Q: An aspartate sits among leucines on a helix of PqqD, the pyrroloquinoline quinone biosynthesis peptide chaperone from Alphaproteobacteria. How does a nanobody designed against this target engage that spot?

The target is: MRPEIAAGSVPRLPRHVKLRHDKARDRWLILVPERVLVPDDTAVAVLSRVDGTRSVQEIAEDLAQTYQAPVDVILKDSVALLQDLADKGFLAVTEANHA

The starting nanobody is: QVQLVETGGGLVQPGGSLRLSCTASGFTFSSYYMNWVRQAPGKGLEWLSGINSSGSITYYADSVKGRFTISRDNAKNTLYLQMNSLQPDDTAVYFCAKRDTSKGYMDLDPDGLDYWGQGTQVTVSS

A: That aspartate is target Asp84, numbering sequentially along each chain rather than by an antibody scheme. From the binder's CDR3 loop, Arg99 forms a salt bridge with it and Tyr105 a hydrogen bond. The same loop makes backbone hydrogen bonds to target Val38, on a strand, and Asp40 just beyond. All structures and outcomes here are computed, so experiments might show something different.

Q: Binder Tyr105 also rests against target Leu37, Pro39, Leu81 and Leu85. Is binding predicted to be enhanced by Y105F?

A: No, greatly diminished. The mutant has no reliable bound position, so the starting design remains the current lead. Phenylalanine lacks only the hydroxyl, which suggests that the hydrogen bond to target Asp84 helps anchor the ring.

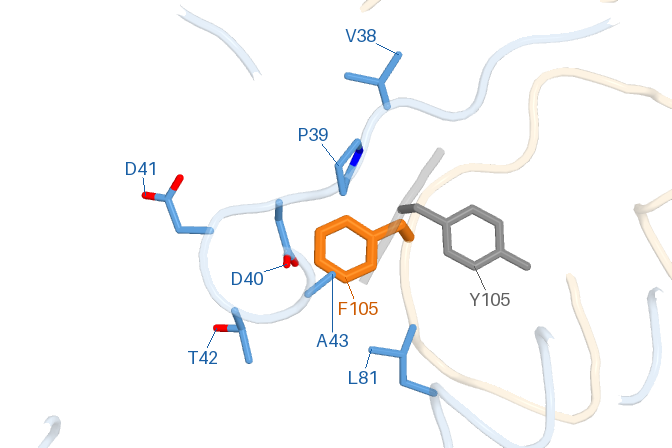
Y105F is laid onto the earlier design's pose, with the old side chain gray, the new one orange, and target residues including Pro39, Ala43 and Leu81 blue. Dashes in these pictures mark polar contacts in a single prediction; the discussion ignores those that don't recur across predictions.

Q: Binder Lys103 only grazes target Leu81. Does K103T give better predicted affinity than the current lead has?

A: Yes, better, and the swap is carried forward. Thr103 settles against target Leu81 and Asp84. A short, branched side chain probably fits this helix surface more snugly than a long, flexible lysine.

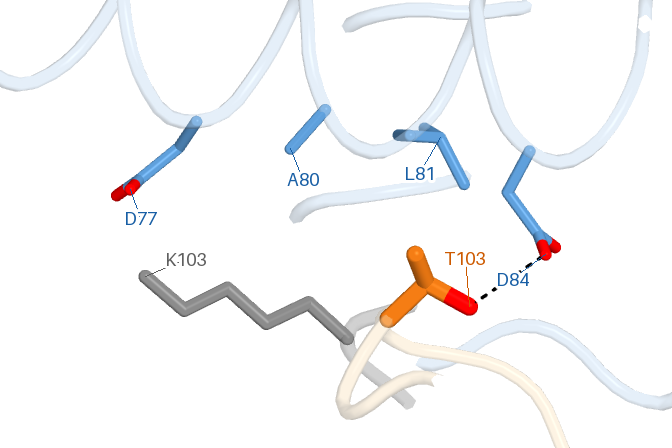
K103T is shown with target Asp77, Ala80, Leu81 and Asp84.

Q: Ser53, in the binder's CDR2, has no lasting contact with the target. Should S53G be expected to bind worse than the current lead?

A: No, it is predicted to bind better, and it becomes the current lead. Gly53 makes no lasting contact either. Elsewhere, binder Thr103 now reaches target Ala80, and binder Asp100 comes near the like-charged target Asp84. Glycine may let the loops settle differently, but the contacts offer no direct explanation.

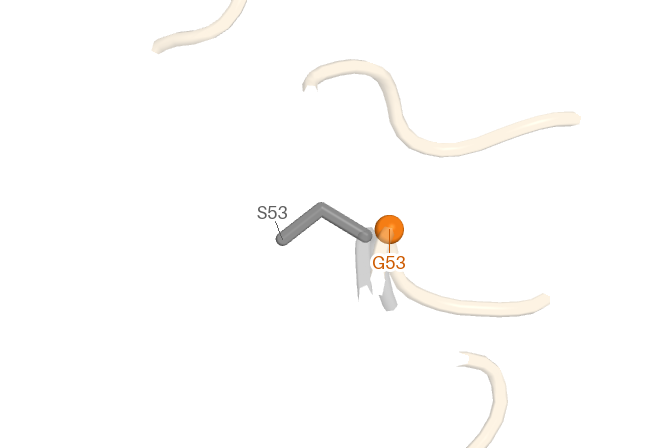
S53G is shown with no target residue close enough to be drawn.

Q: Binder Tyr105 lies on its hydrophobic patch, both touching and hydrogen bonding to target Asp84. Is Y105E worth synthesizing for tighter binding?

A: No, it is predicted to bind far worse, and no dependable pose emerges. Glutamate removes the ring and would put a negative charge among leucines and beside target Asp84, both probably costly.

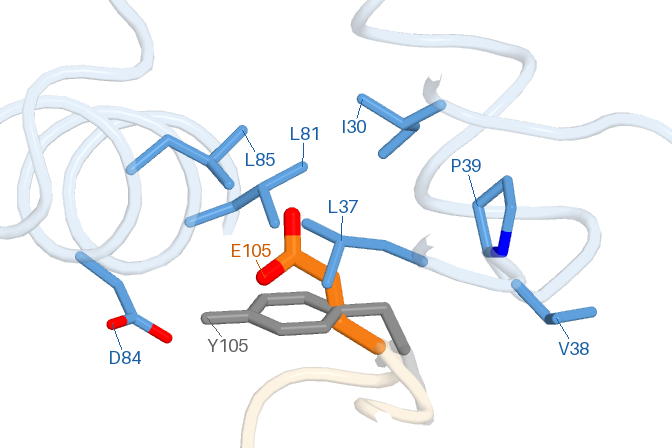
Y105E is laid onto the earlier design's pose, near target Leu37, Pro39, Leu81, Asp84 and Leu85.

Q: Binder Thr101 touches and hydrogen bonds to target Asp84, while binder Leu108 and Asp109 lean on target Val38 and Arg35, respectively. Is modelled binding enhanced by T101E, L108V and D109S together?

A: Yes, enhanced, and all three join the current lead. Glu101 forms a salt bridge with target Lys88, though it lies against the like-charged Asp84. Val108 touches target Val36 and pairs with its backbone, and Ser109 stays on target Arg35.

In the binder's CDR2, Ile57 now meets target Asp40, the Thr58 backbone hydrogen bonds to target Arg27, and Tyr59 reaches target Arg25. Binder Asp100 is no longer close to target Asp84. The added salt bridge and backbone pairing plausibly help, but no single swap can take the credit.

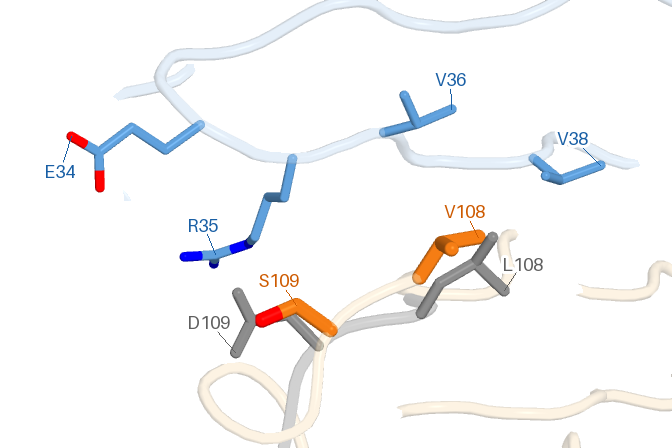
L108V and D109S are shown with target Glu34, Arg35, Val36 and Val38.

Q: Binder Thr103 now sits against target Ala80, Leu81 and Asp84, hydrogen bonding to the aspartate. Does T103S improve predicted affinity?

A: No, it comes out much poorer. Ser103 only brushes target Leu81 and Asp84, and binder Glu101 loses its bridge to target Lys88. Serine keeps the hydroxyl, so threonine's methyl group seems to supply packing and hold that hydroxyl in place.

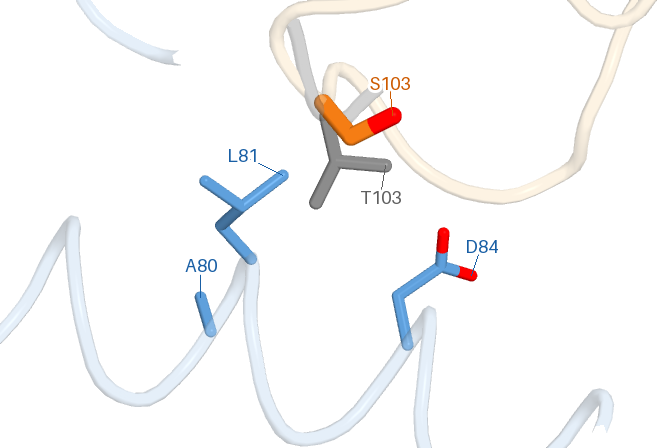
T103S is shown with target Ala80, Leu81 and Asp84.

Q: Binder Arg99 pairs with target Asp84 near Lys88, binder Gly104 bonds to the backbone of target Asp40, and binder Ser109 touches target Arg35. Should R99G, G104R and S109M together be expected to weaken binding?

A: Yes, the prediction is far worse. Gly99 loses touch with the target, Met109 only skims it, and binder Glu101 leaves target Asp84 and Lys88. Arg104 keeps the backbone bond, adds a salt bridge to target Asp40 and reaches Ala43 and Leu81. Those gains apparently cannot offset the losses, though the blame cannot be divided among the swaps.

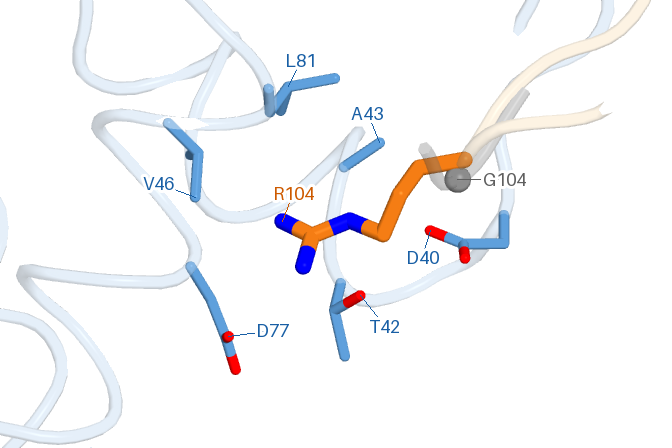
G104R is shown with target residues including Asp40, Ala43 and Leu81.

Q: Binder Glu101 bridges to target Lys88, binder Met106 lies on target Val38 and pairs with its backbone, and binder Ser109 meets target Arg35. Is a mutant with E101D, M106D and S109N worth making?

A: No, its predicted binding is far worse. Asp101 and Asn109 preserve the earlier contacts, but Asp106 keeps only the backbone bond, and binder Tyr59 comes away from target Arg25, Arg27 and Leu29. A charge beside the nonpolar target Val38 is a plausible cause, though it is not tested alone.

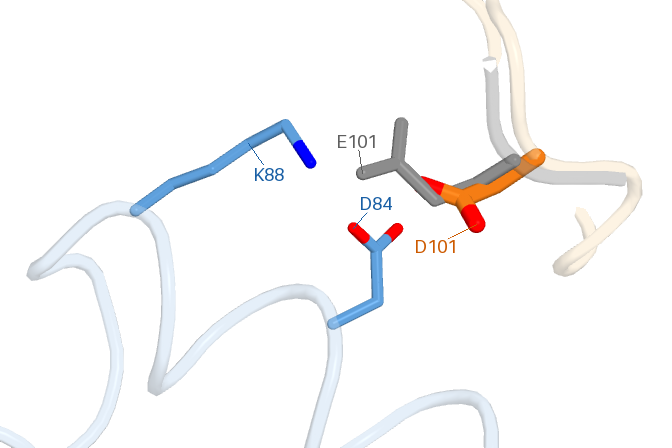
E101D is shown with target Asp84 and Lys88.

Q: Binder Asn52, Ser102 and Leu113 make no consistent target contact. Is predicted binding enhanced by combining N52S, S102D and L113M?

A: No, diminished. The new residues do not engage the target either, yet binder Glu101 loses its packing against target Asp84 and its bridge to Lys88. An indirect change in loop shape is possible, but the contacts do not identify the swap responsible.

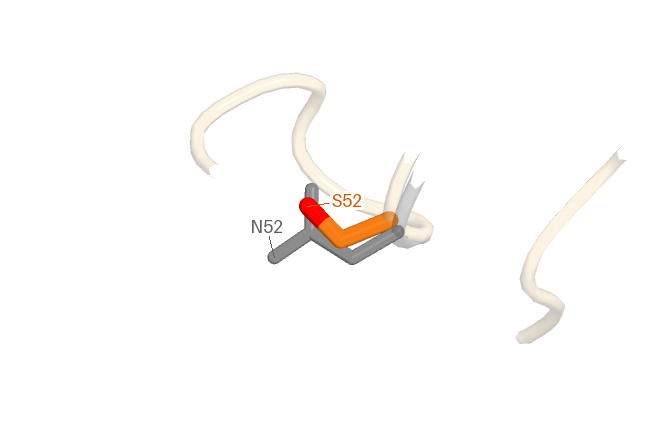
N52S is shown with no target residue near enough to appear.

Q: Binder Thr103 nestles against target Ala80, Leu81 and Asp84. Does T103W give better computed affinity than the current lead has?

A: No, far poorer. Trp103 keeps target Leu81 but otherwise lies against Thr42 and Asp77, without the hydrogen bond to Asp84. Binder Tyr59 loses target Arg25 and Leu29, and binder Glu101 loses its salt bridge. The large ring probably cannot fit where threonine does and shifts the wider interface.

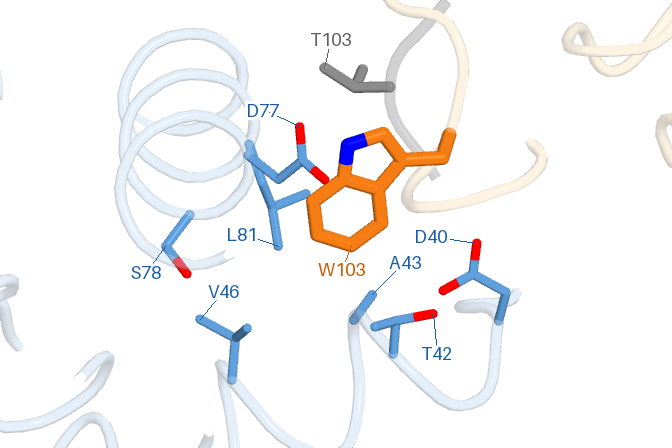
T103W is shown with target residues including Thr42, Asp77 and Leu81.

Q: Binder Thr103 sits on the target helix, with binder Met106 on target Val38 and binder Ser109 on target Arg35. Is a mutant with T103K, M106I and S109N expected to bind worse?

A: Yes, far worse in the prediction. Lys103 touches only target Asp84, Ile106 keeps its backbone bond but loses the packing, and Asn109 stays on target Arg35. Binder Tyr33 gains a hydrogen bond to target Asp40, but binder Tyr59 loses some packing and Glu101 its salt bridge. Restoring lysine undoes an earlier gain and probably contributes, though the other swaps may too.

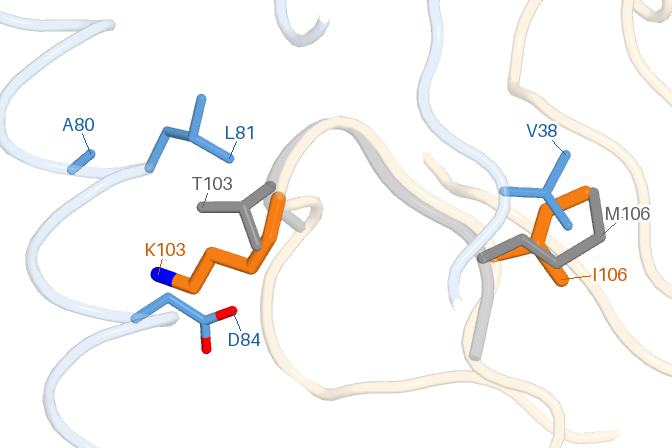
T103K and M106I are shown with target Val38, Ala80, Leu81 and Asp84.

Q: Binder Arg99 and Glu101 pair with target Asp84 and Lys88, beside the patch that binder Tyr105 covers. Is the combination of R99N, E101Q and Y105M worth synthesizing?

A: No, it is expected to bind far worse, and it cannot be placed on the target with confidence. Removing both charges and the aromatic anchor probably strips away much of the grip on the helix, but their separate costs are unknown.

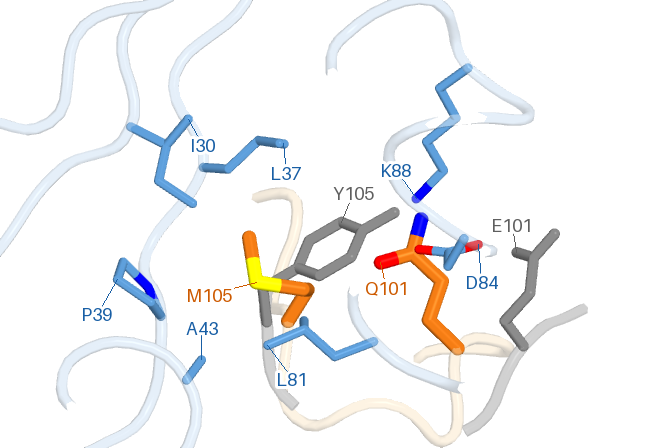
Y105M and E101Q are shown with target residues including Leu37, Leu81, Asp84 and Lys88.

Q: Binder Tyr59 lies across target Arg25, Arg27, Leu29 and Val38, binder Gly104 bonds to target Asp40, and binder Tyr105 covers the hydrophobic patch. Do Y59V, G104N and Y105T together enhance predicted binding?

A: No, they greatly diminish it. There is no trustworthy pose from which to read contacts. Small branched residues probably cannot cover what the two rings do, and asparagine might also strain the loop.

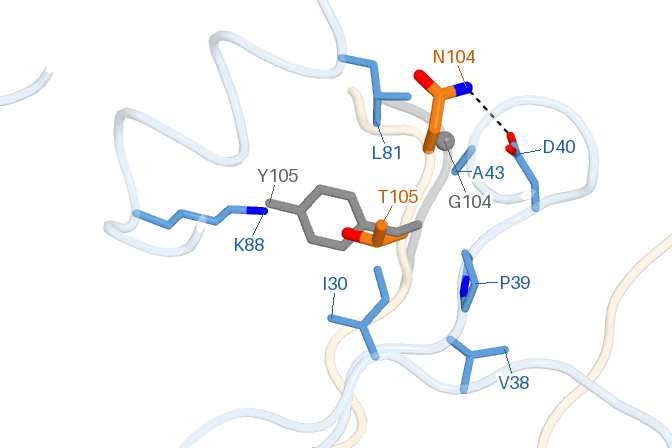
Y105T and G104N are shown with target residues including Pro39, Asp40 and Leu81.

Q: With binder Tyr59 spanning target Arg25, Arg27, Leu29 and Val38, does Y59I alone give better predicted affinity?

A: No, much poorer. Ile59 retains only target Arg27 and Val38. Binder Ile57 also loses target Asp40, and binder Met106 stops packing against target Val38. A broad, flat ring seems better suited to this surface of arginine stems and nonpolar side chains.

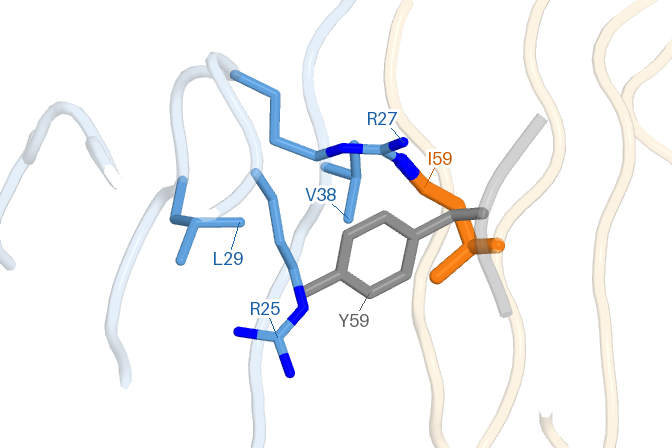
Y59I is shown with target Arg25, Arg27, Leu29 and Val38.

Q: Binder Tyr105 touches target Leu37, Pro39, Leu81 and Leu85 and bonds to Asp84. Should Y105I be expected to bind worse than the current lead?

A: Yes, it is predicted to be far worse, with no convincing bound arrangement. Hydrophobicity alone appears insufficient. As with phenylalanine, the likely lesson is that this site wants a ring and a hydroxyl together.

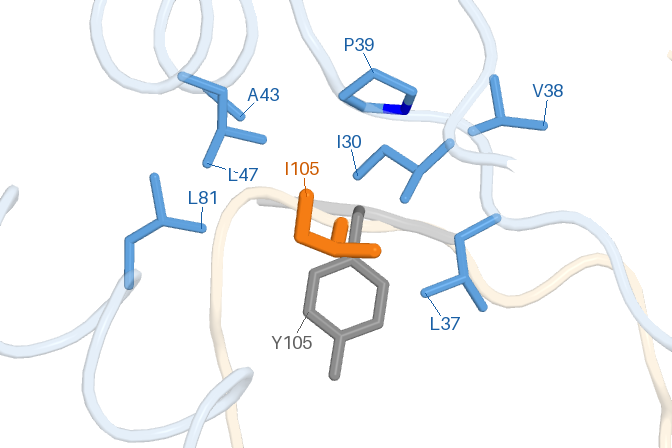
Y105I is shown with target residues including Leu37, Pro39 and Leu81.

Q: Binder Arg99 bridges to target Asp84 but sits near the like-charged Lys88. Is R99P worth making for tighter binding?

A: No, it is predicted to bind worse. Pro99 has no stable target contact, binder Glu101 loses its packing and salt bridge, and binder Thr58 loses its bond to target Arg27. Arginine's bridge seems to outweigh any repulsion, although proline may also distort the backbone.

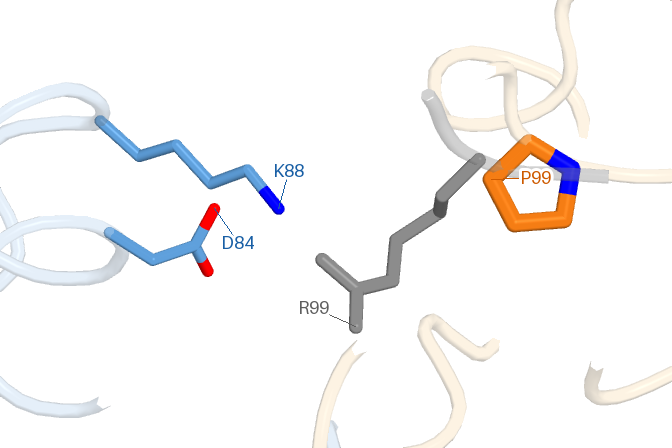
R99P is shown with target Asp84 and Lys88.

Q: Binder Asp107 lies against target Arg35 and Leu37, forming a salt bridge with the arginine. Is computed binding enhanced by D107E?

A: No, diminished. Glu107 makes the same contacts, so they do not explain the drop. The longer side chain may simply be more costly to hold in position.

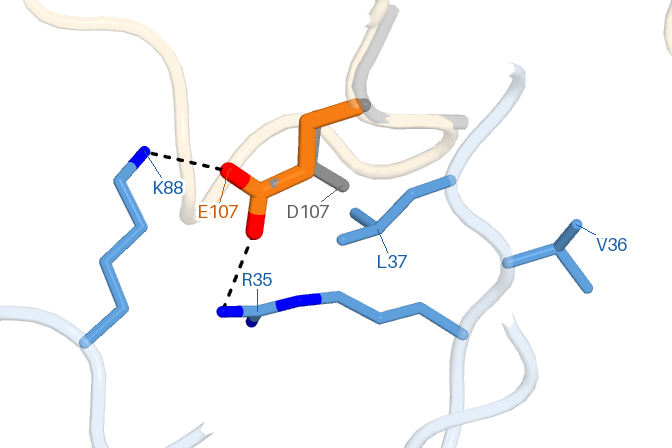
D107E is shown with target Arg35, Val36, Leu37 and Lys88.

Q: Binder Ser109 rests on target Arg35. Does S109R give better predicted affinity than the current lead has?

A: No, far poorer. Arg109 gains a salt bridge to target Glu34 but presses against the positive Arg35. Binder Thr58 and Tyr59 lose target Arg27, which binder Ile57 now touches. Repulsion and added bulk probably outweigh the new bridge.

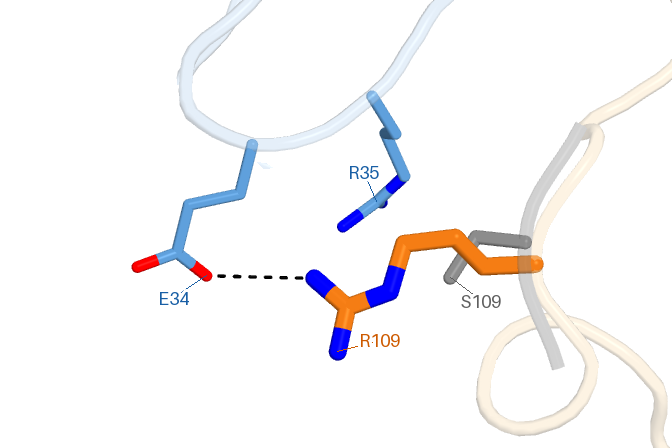
S109R is shown with target Glu34 and Arg35.

Q: Which design comes out best overall?

A: The one carrying S53G, T101E, K103T, L108V and D109S. It is predicted to bind far better than the start, with a confidently modelled interface.

Its sequence is: QVQLVETGGGLVQPGGSLRLSCTASGFTFSSYYMNWVRQAPGKGLEWLSGINGSGSITYYADSVKGRFTISRDNAKNTLYLQMNSLQPDDTAVYFCAKRDESTGYMDVSPDGLDYWGQGTQVTVSS

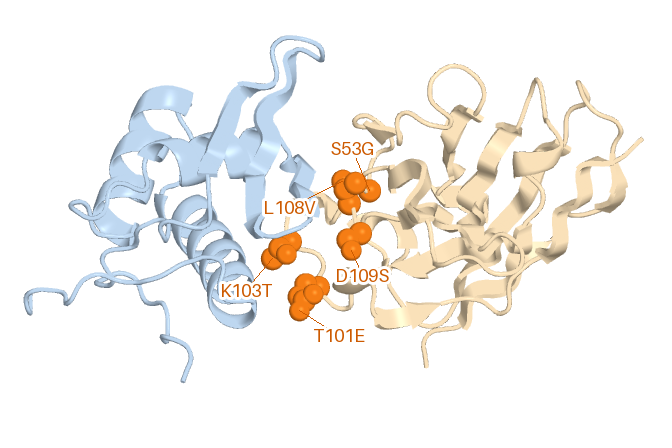
The whole final complex is shown with the target pale blue, the binder pale orange, and side chains that differ from the start as orange spheres.

Q: What does this target want from a binder?

A: The predictions favor a tyrosine at binder position 105, with its ring on target Leu37, Pro39, Leu81 and Leu85 and its hydroxyl toward Asp84. Beside it, they favor a compact threonine at 103 against the helix. The best design also matches target Asp84 and Lys88 with binder Arg99 and Glu101, though the glutamate's benefit is never isolated.

Along the target's strand and adjoining loop, the favored arrangement pairs the backbones of binder Gly104, Met106 and Val108 with target Asp40, Val38 and Val36. Aspartate is preferred to glutamate at binder 107, facing target Arg35, and a small serine is accommodated at 109. In CDR2, the predictions favor the broad ring of Tyr59 and, for less clear reasons, glycine at 53.

They argue against replacing either of those tyrosines, shrinking or enlarging binder Thr103, giving up binder Arg99, or placing a positive charge beside target Arg35. A new salt bridge is no assurance of better predicted binding when established contacts are lost elsewhere.